# Mutating an antibody against a LigA-related protein

The target is a DNA ligase LigA-related protein from Pseudomonadaceae.

Target sequence (residues written without a prefix): MTVPTMTINGHDIQGMPIRLLFVRYLMASFLYYQLDEASPWSDHEYDAACKRLYDEWGTFEHPHKVFADRDCLTAGSGYQIRYYPKITQSAALRWARGDT

Starting antibody Fv (heavy chain H: and light chain L:, each numbered sequentially): VH: EVQLVESGGGLVQPGGSLRLSCAASGFTYNYGDAHWVRQAPGKGLEWVAYINPYFDFTSYADSVKGRFTISADTSKNTAYLQMNSLRAEDTAVYYCARLYEDLERGEWTYYWGQGTLVTVSS VL: DIQMTQSPSSLSASVGDRVTITCRASQSIYNDLAWYQQKPGKAPKLLIYSASSLKSGVPSRFSGSRSGTDFTLTISSLQPEDFATYYCQQDFYGDWTFGQGTKVEIK

Here is the predicted structure of the unmutated complex.
Amino acid sequence: MTVPTMTINGHDIQGMPIRLLFVRYLMASFLYYQLDEASPWSDHEYDAACKRLYDEWGTFEHPHKVFADRDCLTAGSGYQIRYYPKITQSAALRWARGDT
Amino acid sequence: EVQLVESGGGLVQPGGSLRLSCAASGFTYNYGDAHWVRQAPGKGLEWVAYINPYFDFTSYADSVKGRFTISADTSKNTAYLQMNSLRAEDTAVYYCARLYEDLERGEWTYYWGQGTLVTVSS
Amino acid sequence: DIQMTQSPSSLSASVGDRVTITCRASQSIYNDLAWYQQKPGKAPKLLIYSASSLKSGVPSRFSGSRSGTDFTLTISSLQPEDFATYYCQQDFYGDWTFGQGTKVEIK
């Protein structure tokens, strides 16, 4: 399994690999809904990510998909994610600091 | 059985270099994050460095920035600490701590090795 | 940089005593605090993670709590094997910071 890298532009919602977009979606959702903080994505970027992930949901696999489902991708539904892997939480906090 | 084994410690003169290794076995994932933590004789725990090979992040304590480099080889499930320009105050036992995620239970922990001693003596 | 101020630096107690160790973070870290036990010559052992979650296999006499940026480790009835040094550790961001440690000596 190839380990994805975070060197890809985190704001290129349409161009980034779908598996990496999913990881960033979990990171942004953790910041927004669990911490009640802003993420590096604008609301427009978040909504665009949700739309792309919704449309392509069946096209990719990821070990962390078990914590989300297609219903989480509708507007406001990221609120329903109940667990974020520790590595996702750590990456989200660093992303919010500007470290990625 | 999950195990972490640190190696590469030893005696070195000030200004010298050492490379520490932290080999993991029994992990089902090769890309969890890792930390190095050191403890000088009779002192408390001091965080040294962090790597997240999945997200390609590294960070360092101010006391080691520019001198130490953390890296990982995910194919060997091993993290490394390259230590250059060593000083007497770097003398410590160096521990590796590796993240383990239990995705089925929604839990996580850090496993720690038993440590490797680095002695920097003129 | 997040500072963790741990107190007391040492204490002496008898078997059966209730022991309380405190740690204060210099800023909000939510529940991202761990408590470790370390015995001489050994690696630190995780007791409590996420402020109050007991690590599997750790005796139930250990507990953790949070009030704002103040965190507490409690040992409800001290046992002879609890003679050790205890550290709090913030795990916010992944740039770890440890408290100075509390040495618990059994009288």

All structures and binding effects here are computed estimates, and only experiments could confirm them.

## Step 1: L:Y30W + L:Y93E

Q: What happens when tyrosines in CDR-L1 and CDR-L3 become tryptophan and glutamate?

A: Predicted affinity falls, so the starting design remains the template, the running best on which mutations are made. L:Tyr30 packs against Leu35 and hydrogen-bonds to Glu37, whereas tryptophan finds no steady partner. L:Glu93 still touches Arg97 but loses the tyrosine's packing on Leu93 and backbone hydrogen bond to Arg94. Either mutation could be responsible.

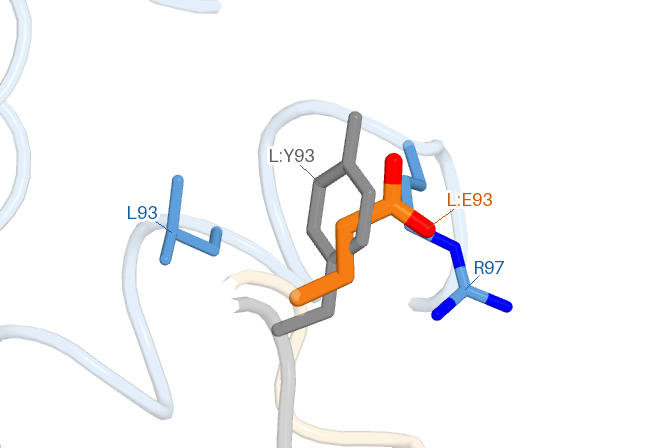
L:Y93E beside Leu93 and Arg97, with the old side chain gray, the new one orange and target residues blue. The close-ups each come from a single predicted structure, whose polar contacts are dashed; the discussion ignores those that don't recur across predictions.

## Step 2: H:E101D

Q: Can this CDR-H3 glutamate be shortened?

A: With aspartate, predicted affinity falls. H:Glu101 packs on Pro85 and Lys86 and hydrogen-bonds to the backbone of Lys86 and Ile87. Aspartate gains a bond to Tyr83 but loses the one to Ile87. The charge is the same, so reach probably matters.

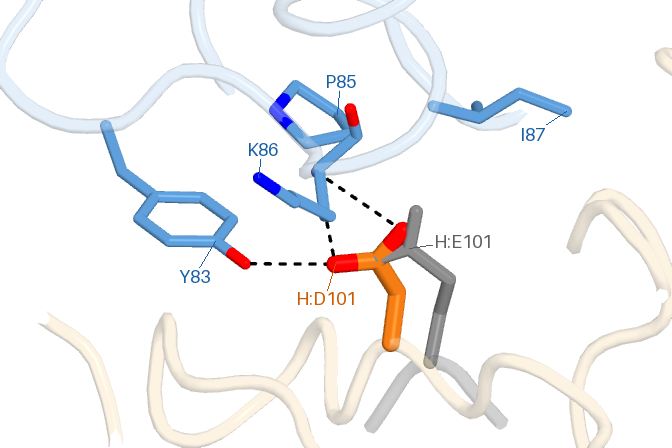
H:E101D with Tyr83, Pro85, Lys86 and Ile87.

## Step 3: L:Y30F

Q: What does removing the hydroxyl from L:Tyr30 do?

A: Predicted affinity falls. Phenylalanine cannot hydrogen-bond to Glu37, and it loses Leu35 too. Elsewhere, H:Tyr31 gains contacts with Arg19 and Pro63, while L:Asp91 loses its backbone bond to Lys86. A polar tip seems to anchor this side chain.

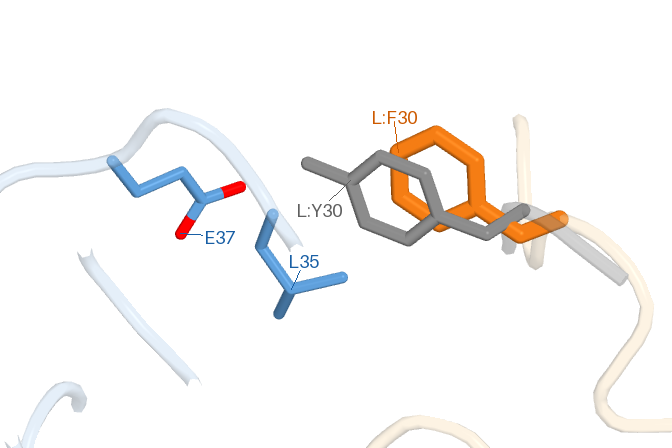
L:Y30F with Leu35 and Glu37.

## Step 4: H:Y54M

Q: How does methionine compare with tyrosine in CDR-H2?

A: Predicted affinity holds about level, and the template keeps tyrosine. Methionine retains the packing on Ile87 but gives up Pro4, Val23 and the hydrogen bond to His62. The contacts do not explain why this costs so little.

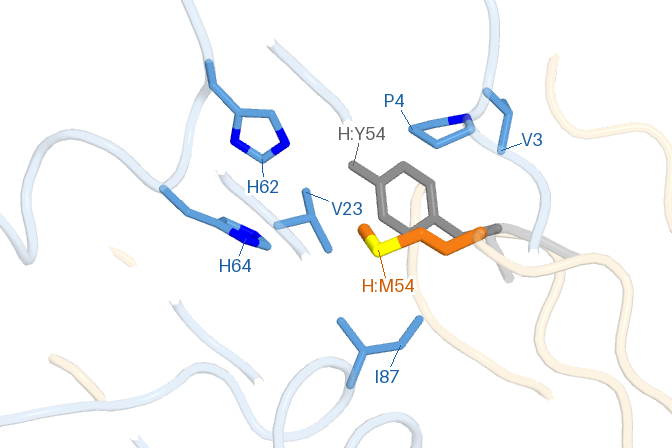
H:Y54M with Pro4, Val23, His62 and Ile87 among the surrounding residues.

## Step 5: L:D91H

Q: What if this CDR-L3 aspartate becomes histidine?

A: The swap makes predicted affinity fall. L:Asp91 holds Lys86 through a backbone hydrogen bond and a salt bridge. Mostly neutral histidine keeps only the backbone bond, suggesting that the negative charge matters.

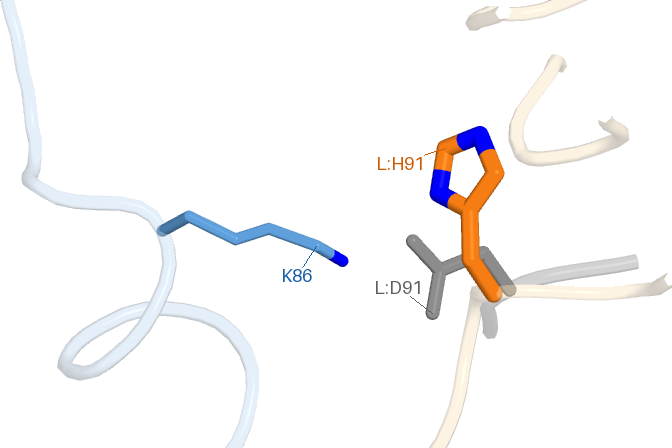
L:D91H beside Lys86.

## Step 6: H:Y31W + H:L99F

Q: How do larger side chains fare in CDR-H1 and CDR-H3?

A: Predicted affinity falls sharply, and the complex can no longer be modelled with confidence. In the template, H:Tyr31 only grazes Ile87, while H:Leu99 packs on Lys86 and Ile87. Crowding is plausible, but neither mutation can be singled out.

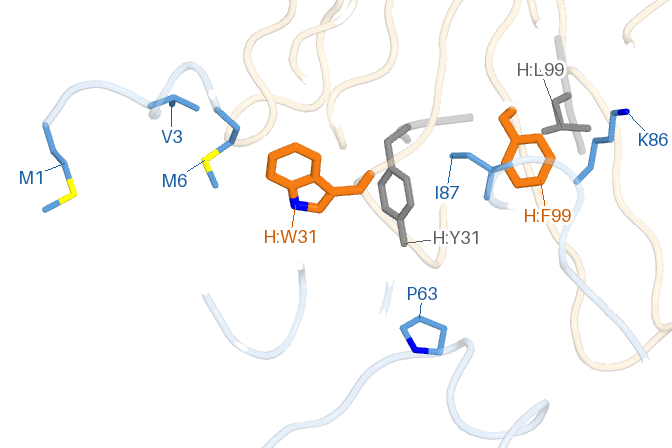
H:Y31W + H:L99F with nearby residues including Pro63, Lys86 and Ile87.

## Step 7: H:Y50H + H:F55P

Q: What follows from putting histidine and proline into CDR-H2?

A: Predicted affinity is about unchanged, so the template stays. H:His50 hydrogen-bonds to Arg94, where tyrosine packed against it. H:Phe55 covers Met6, Val23, Met27 and Ala91, while proline touches Arg24 and Met27. Neighbors gain contacts with Leu20, Arg94 and Trp95, but L:Asp95 loses its salt bridge to Arg94. Gains and losses may cancel.

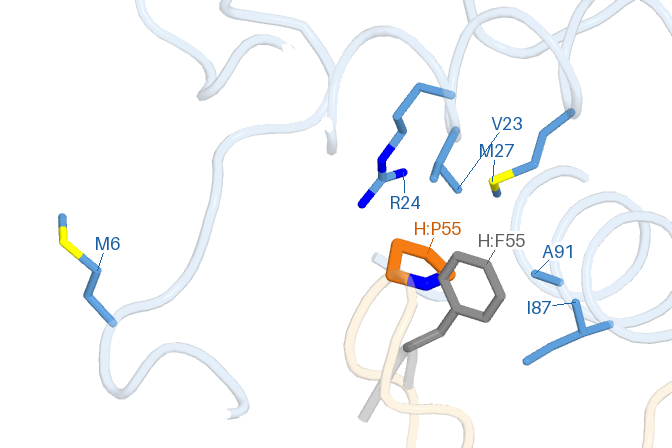
H:F55P with Met6, Val23, Arg24, Met27, Ile87 and Ala91.

## Step 8: H:S59W + H:E107M

Q: What if polar residues in CDR-H2 and CDR-H3 turn hydrophobic?

A: Here predicted affinity falls. H:Trp59 packs on Arg94, Arg97 and Asp99, but serine's hydrogen bond to Arg94 disappears, as does the L:Asp95 salt bridge to that arginine. H:Met107, like the glutamate, only brushes Tyr83. Trading polar bonds for bulk may suit this charged patch poorly, though neither mutation is tested alone.

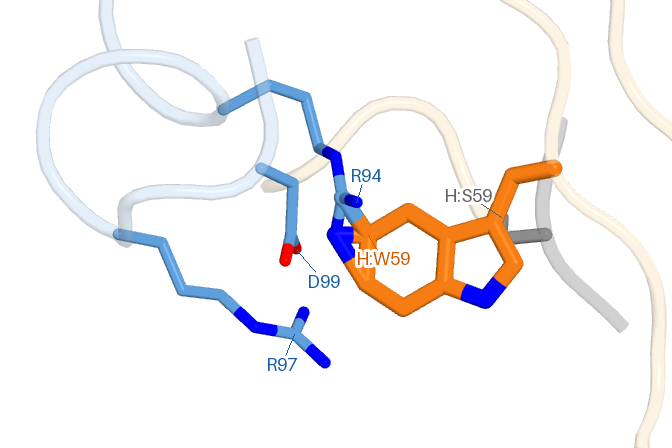
H:S59W with Arg94, Arg97 and Asp99.

## Step 9: L:Y30R + L:D32N

Q: What does a more positive CDR-L1 do?

A: Predicted affinity rises, and this pair enters the template. L:Arg30 keeps the packing on Leu35 and forms a salt bridge with Glu37, where tyrosine offered a hydrogen bond. L:Asn32, like the aspartate, hardly touches Leu93, and L:Asp91 loses its backbone bond to Lys86. The new charge pairing fits the earlier results with tryptophan and phenylalanine, which do not engage Glu37, but asparagine may contribute too.

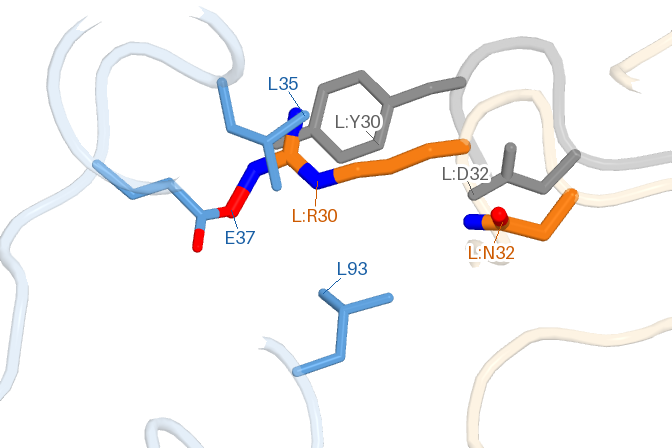
L:Y30R + L:D32N with Leu35, Glu37 and Leu93.

## Step 10: H:Y29F + L:D91N

Q: What comes of removing a hydroxyl in CDR-H1 and a charge in CDR-L3?

A: Predicted affinity falls steeply, with no reliable binding arrangement. In the template, H:Tyr29 packs on Pro63 and L:Asp91 forms its salt bridge with Lys86. Neutral asparagine cannot make that bridge, which echoes step 5, although the heavy-chain mutation may share the blame.

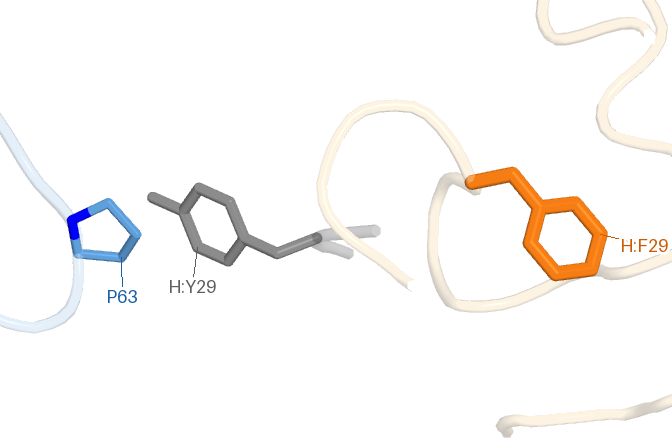
H:Y29F near Pro63, with the variant laid onto the earlier design's pose.

## Step 11: H:F55I

Q: How does isoleucine do in place of this CDR-H2 phenylalanine?

A: Predicted affinity rises, and the mutation carries forward. Isoleucine keeps Met27 and Ala91 and adds Thr100, giving up Val23 and the packing and backbone bond to Thr5. Next door, H:Tyr54 picks up Met27 and trades its hydrogen bond to His62 for bonds to His64 and Thr88. A compact hydrophobic side chain may let the loop settle better.

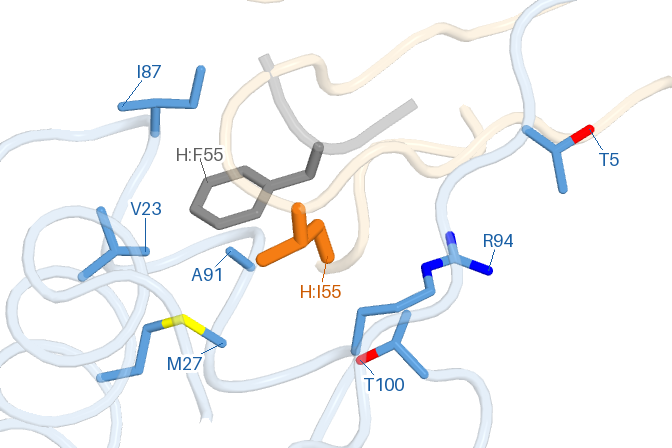
H:F55I with nearby residues including Thr5, Val23, Met27, Ala91 and Thr100.

## Step 12: H:D56W + L:F92I

Q: What about tryptophan in CDR-H2 together with isoleucine in CDR-L3?

A: With this pair, predicted affinity rises, and both join the template. H:Asp56 scarcely reaches Met6, whereas tryptophan packs against Pro4, Met6, Ile8, Pro17 and Leu20. H:Ile51 and H:Pro53 also gain Val3, though some packing elsewhere lapses, including L:Arg30 on Leu35. L:Ile92 contacts Leu93 as phenylalanine did. Covering the greasy N-terminal patch is the likely benefit, but tryptophan's share is not isolated.

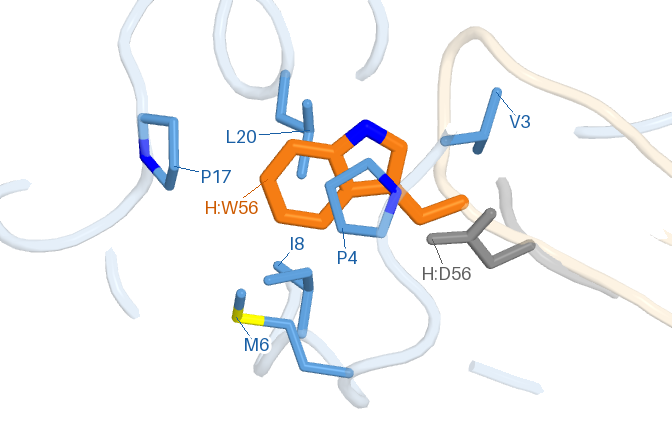
H:D56W with Val3, Pro4, Met6, Ile8, Pro17 and Leu20.

## Step 13: H:D33R

Q: What does reversing this CDR-H1 charge do?

A: Predicted affinity falls a long way, and no trustworthy pose emerges. H:Asp33 packs on Ile87 in the template. A long, positive arginine may not fit there, though without a pose this remains a guess.

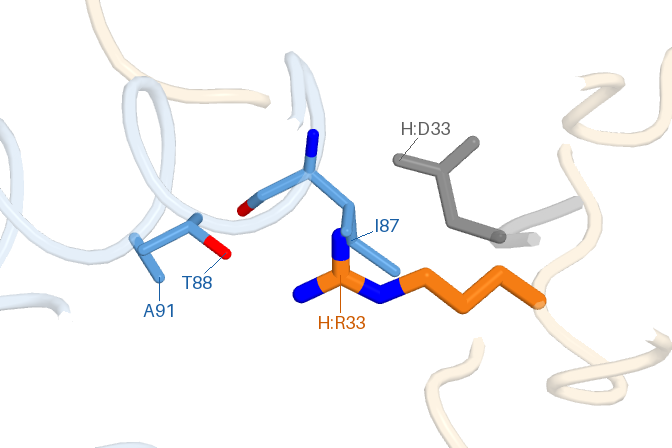
H:D33R near Ile87, Thr88 and Ala91, with the variant laid onto the earlier design's pose.

## Step 14: H:W108L

Q: Can leucine stand in for this CDR-H3 tryptophan?

A: Predicted affinity falls, although both side chains pack on Lys86. Elsewhere, contacts with His64 and Ser90 appear, and H:Ser75 loses its bond to the Met1 backbone. The contacts give no clear explanation, but a broad ring may cover the lysine better.

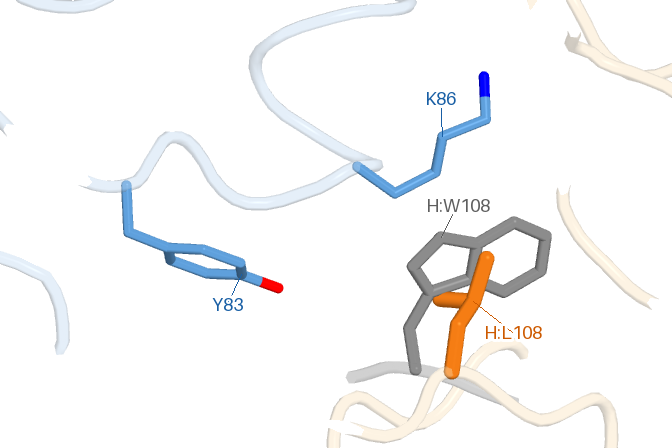
H:W108L with Tyr83 and Lys86.

## Step 15: H:I55R

Q: What happens with arginine at this CDR-H2 position?

A: There is a large fall in predicted affinity. H:Ile55 packs on Met27 and Ala91, while arginine makes no lasting contact. H:Tyr54 regains its bond to His62 but loses packing on His64 and Ile87, and H:Ile51 leaves Val3. This site accommodates phenylalanine, proline and isoleucine, so it appears to prefer nonpolar side chains.

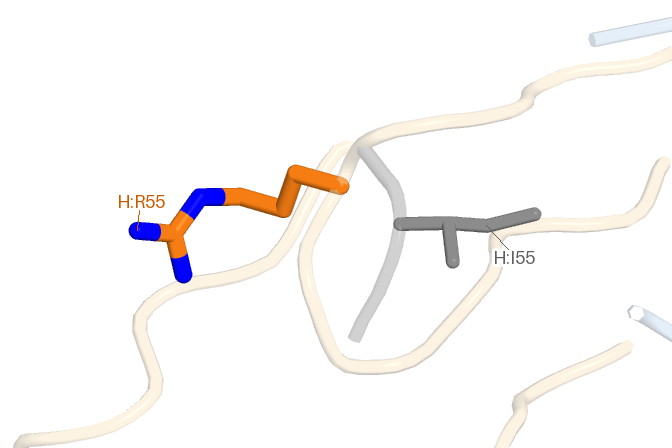
H:I55R, with the old binder laid onto the new pose and no target residue close enough to draw.

## Step 16: H:N52S

Q: What if this CDR-H2 asparagine shrinks to serine?

A: Predicted affinity rises, and serine goes into the template. Asparagine packs on Ile87, while serine only skims Ile87 and Val3. The gains lie elsewhere: H:Tyr50 hydrogen-bonds to Arg94, and the L:Asp91 backbone to Ser90. The smaller residue may leave room for a better overall fit.

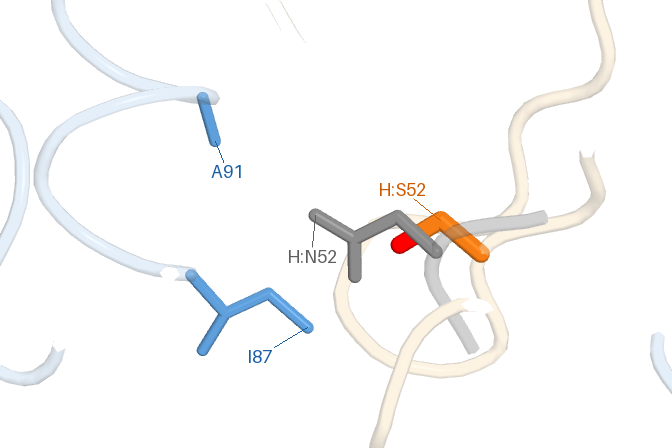
H:N52S with Ile87 and Ala91.

## Step 17: H:E101D

Q: How does the mutation from step 2 fare on the current template?

A: Predicted affinity falls again. Aspartate once more gains Tyr83 and loses the bond to the Ile87 backbone, and now it also loses packing on Lys86. H:Leu103 slips off Pro63 and His64, and H:Tyr50 loses its bond to Arg94. The repeat supports a need for glutamate's length.

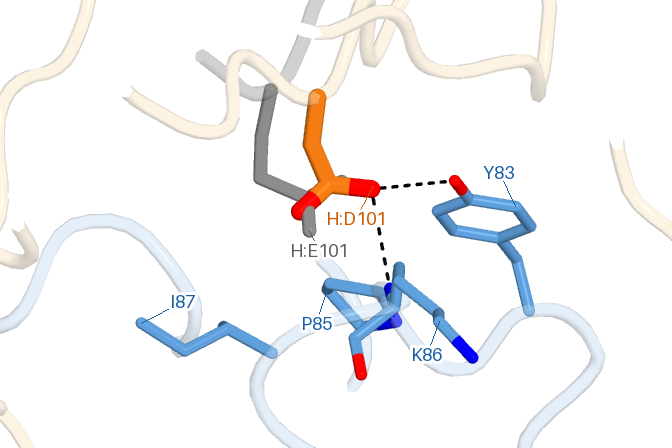
H:E101D with Tyr83, Pro85, Lys86 and Ile87.

## Step 18: H:Y29Q + H:L103V

Q: What do glutamine in CDR-H1 and valine in CDR-H3 bring?

A: Predicted affinity falls, and the template stands. Neither H:Tyr29 nor its replacement makes steady contact here. H:Leu103 spans Pro63, His64 and Phe67, while the shorter valine reaches only Phe67, and packing shifts around CDR-H2. Lost reach is a plausible cause, though the glutamine could matter indirectly.

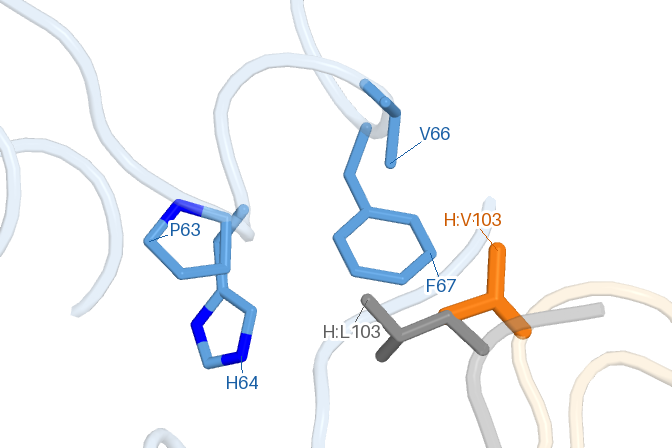
H:L103V with Pro63, His64, Val66 and Phe67.

## The resulting design

The best design is the template from step 16, carrying H:N52S + H:F55I + H:D56W + L:Y30R + L:D32N + L:F92I. Its predicted affinity is far above that of the start, and its interface is modelled with confidence.

Final sequence: VH: EVQLVESGGGLVQPGGSLRLSCAASGFTYNYGDAHWVRQAPGKGLEWVAYISPYIWFTSYADSVKGRFTISADTSKNTAYLQMNSLRAEDTAVYYCARLYEDLERGEWTYYWGQGTLVTVSS VL: DIQMTQSPSSLSASVGDRVTITCRASQSIRNNLAWYQQKPGKAPKLLIYSASSLKSGVPSRFSGSRSGTDFTLTISSLQPEDFATYYCQQDIYGDWTFGQGTKVEIK

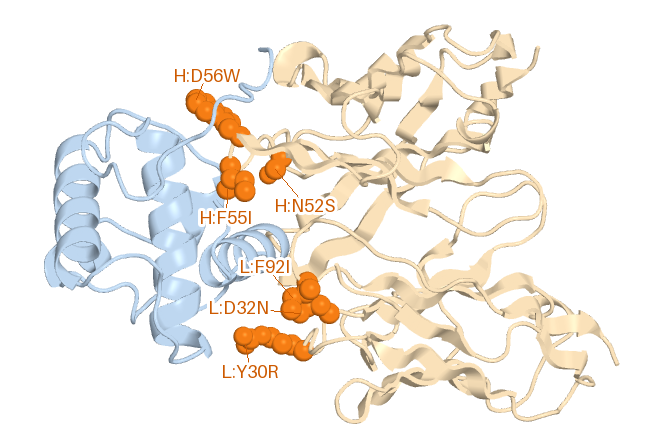
The final complex, with the target pale blue, the binder pale orange and side chains that differ from the start as orange spheres.

## What this target wants from a binder

The predictions favor a close grip on Lys86 and Ile87. H:Glu101 has the length to bond to their backbone, L:Asp91 supplies a negative partner for the lysine, and H:Leu99 and H:Trp108 provide packing. In the final model, L:Asn32 also hydrogen-bonds to Lys86.

In CDR-H2, they favor small H:Ser52, nonpolar H:Ile55 against Ala91, and broad H:Trp56 over Pro4, Ile8, Pro17 and Leu20, although the tryptophan is only tested in a pair. H:Tyr54 bonds to His64 and Thr88, yet methionine does about as well in the starting design. Framework residues H:Ala72 to H:Ser75 hold the target's N-terminus.

Elsewhere, the modelled interface pairs positive L:Arg30 with Glu37, lays H:Leu103 across Pro63, His64 and Phe67, and uses H:Tyr50, H:Phe57, L:Ile92 and L:Tyr93 to cover Leu93, Arg94 and Arg97.

The predictions argue against arginine at H:33 or H:55, shorter side chains at H:101 or H:108, removing the charge at L:91, and a ring without a hydroxyl at L:30. Paired mutations also suggest caution with extra bulk at H:31, H:59 and H:99.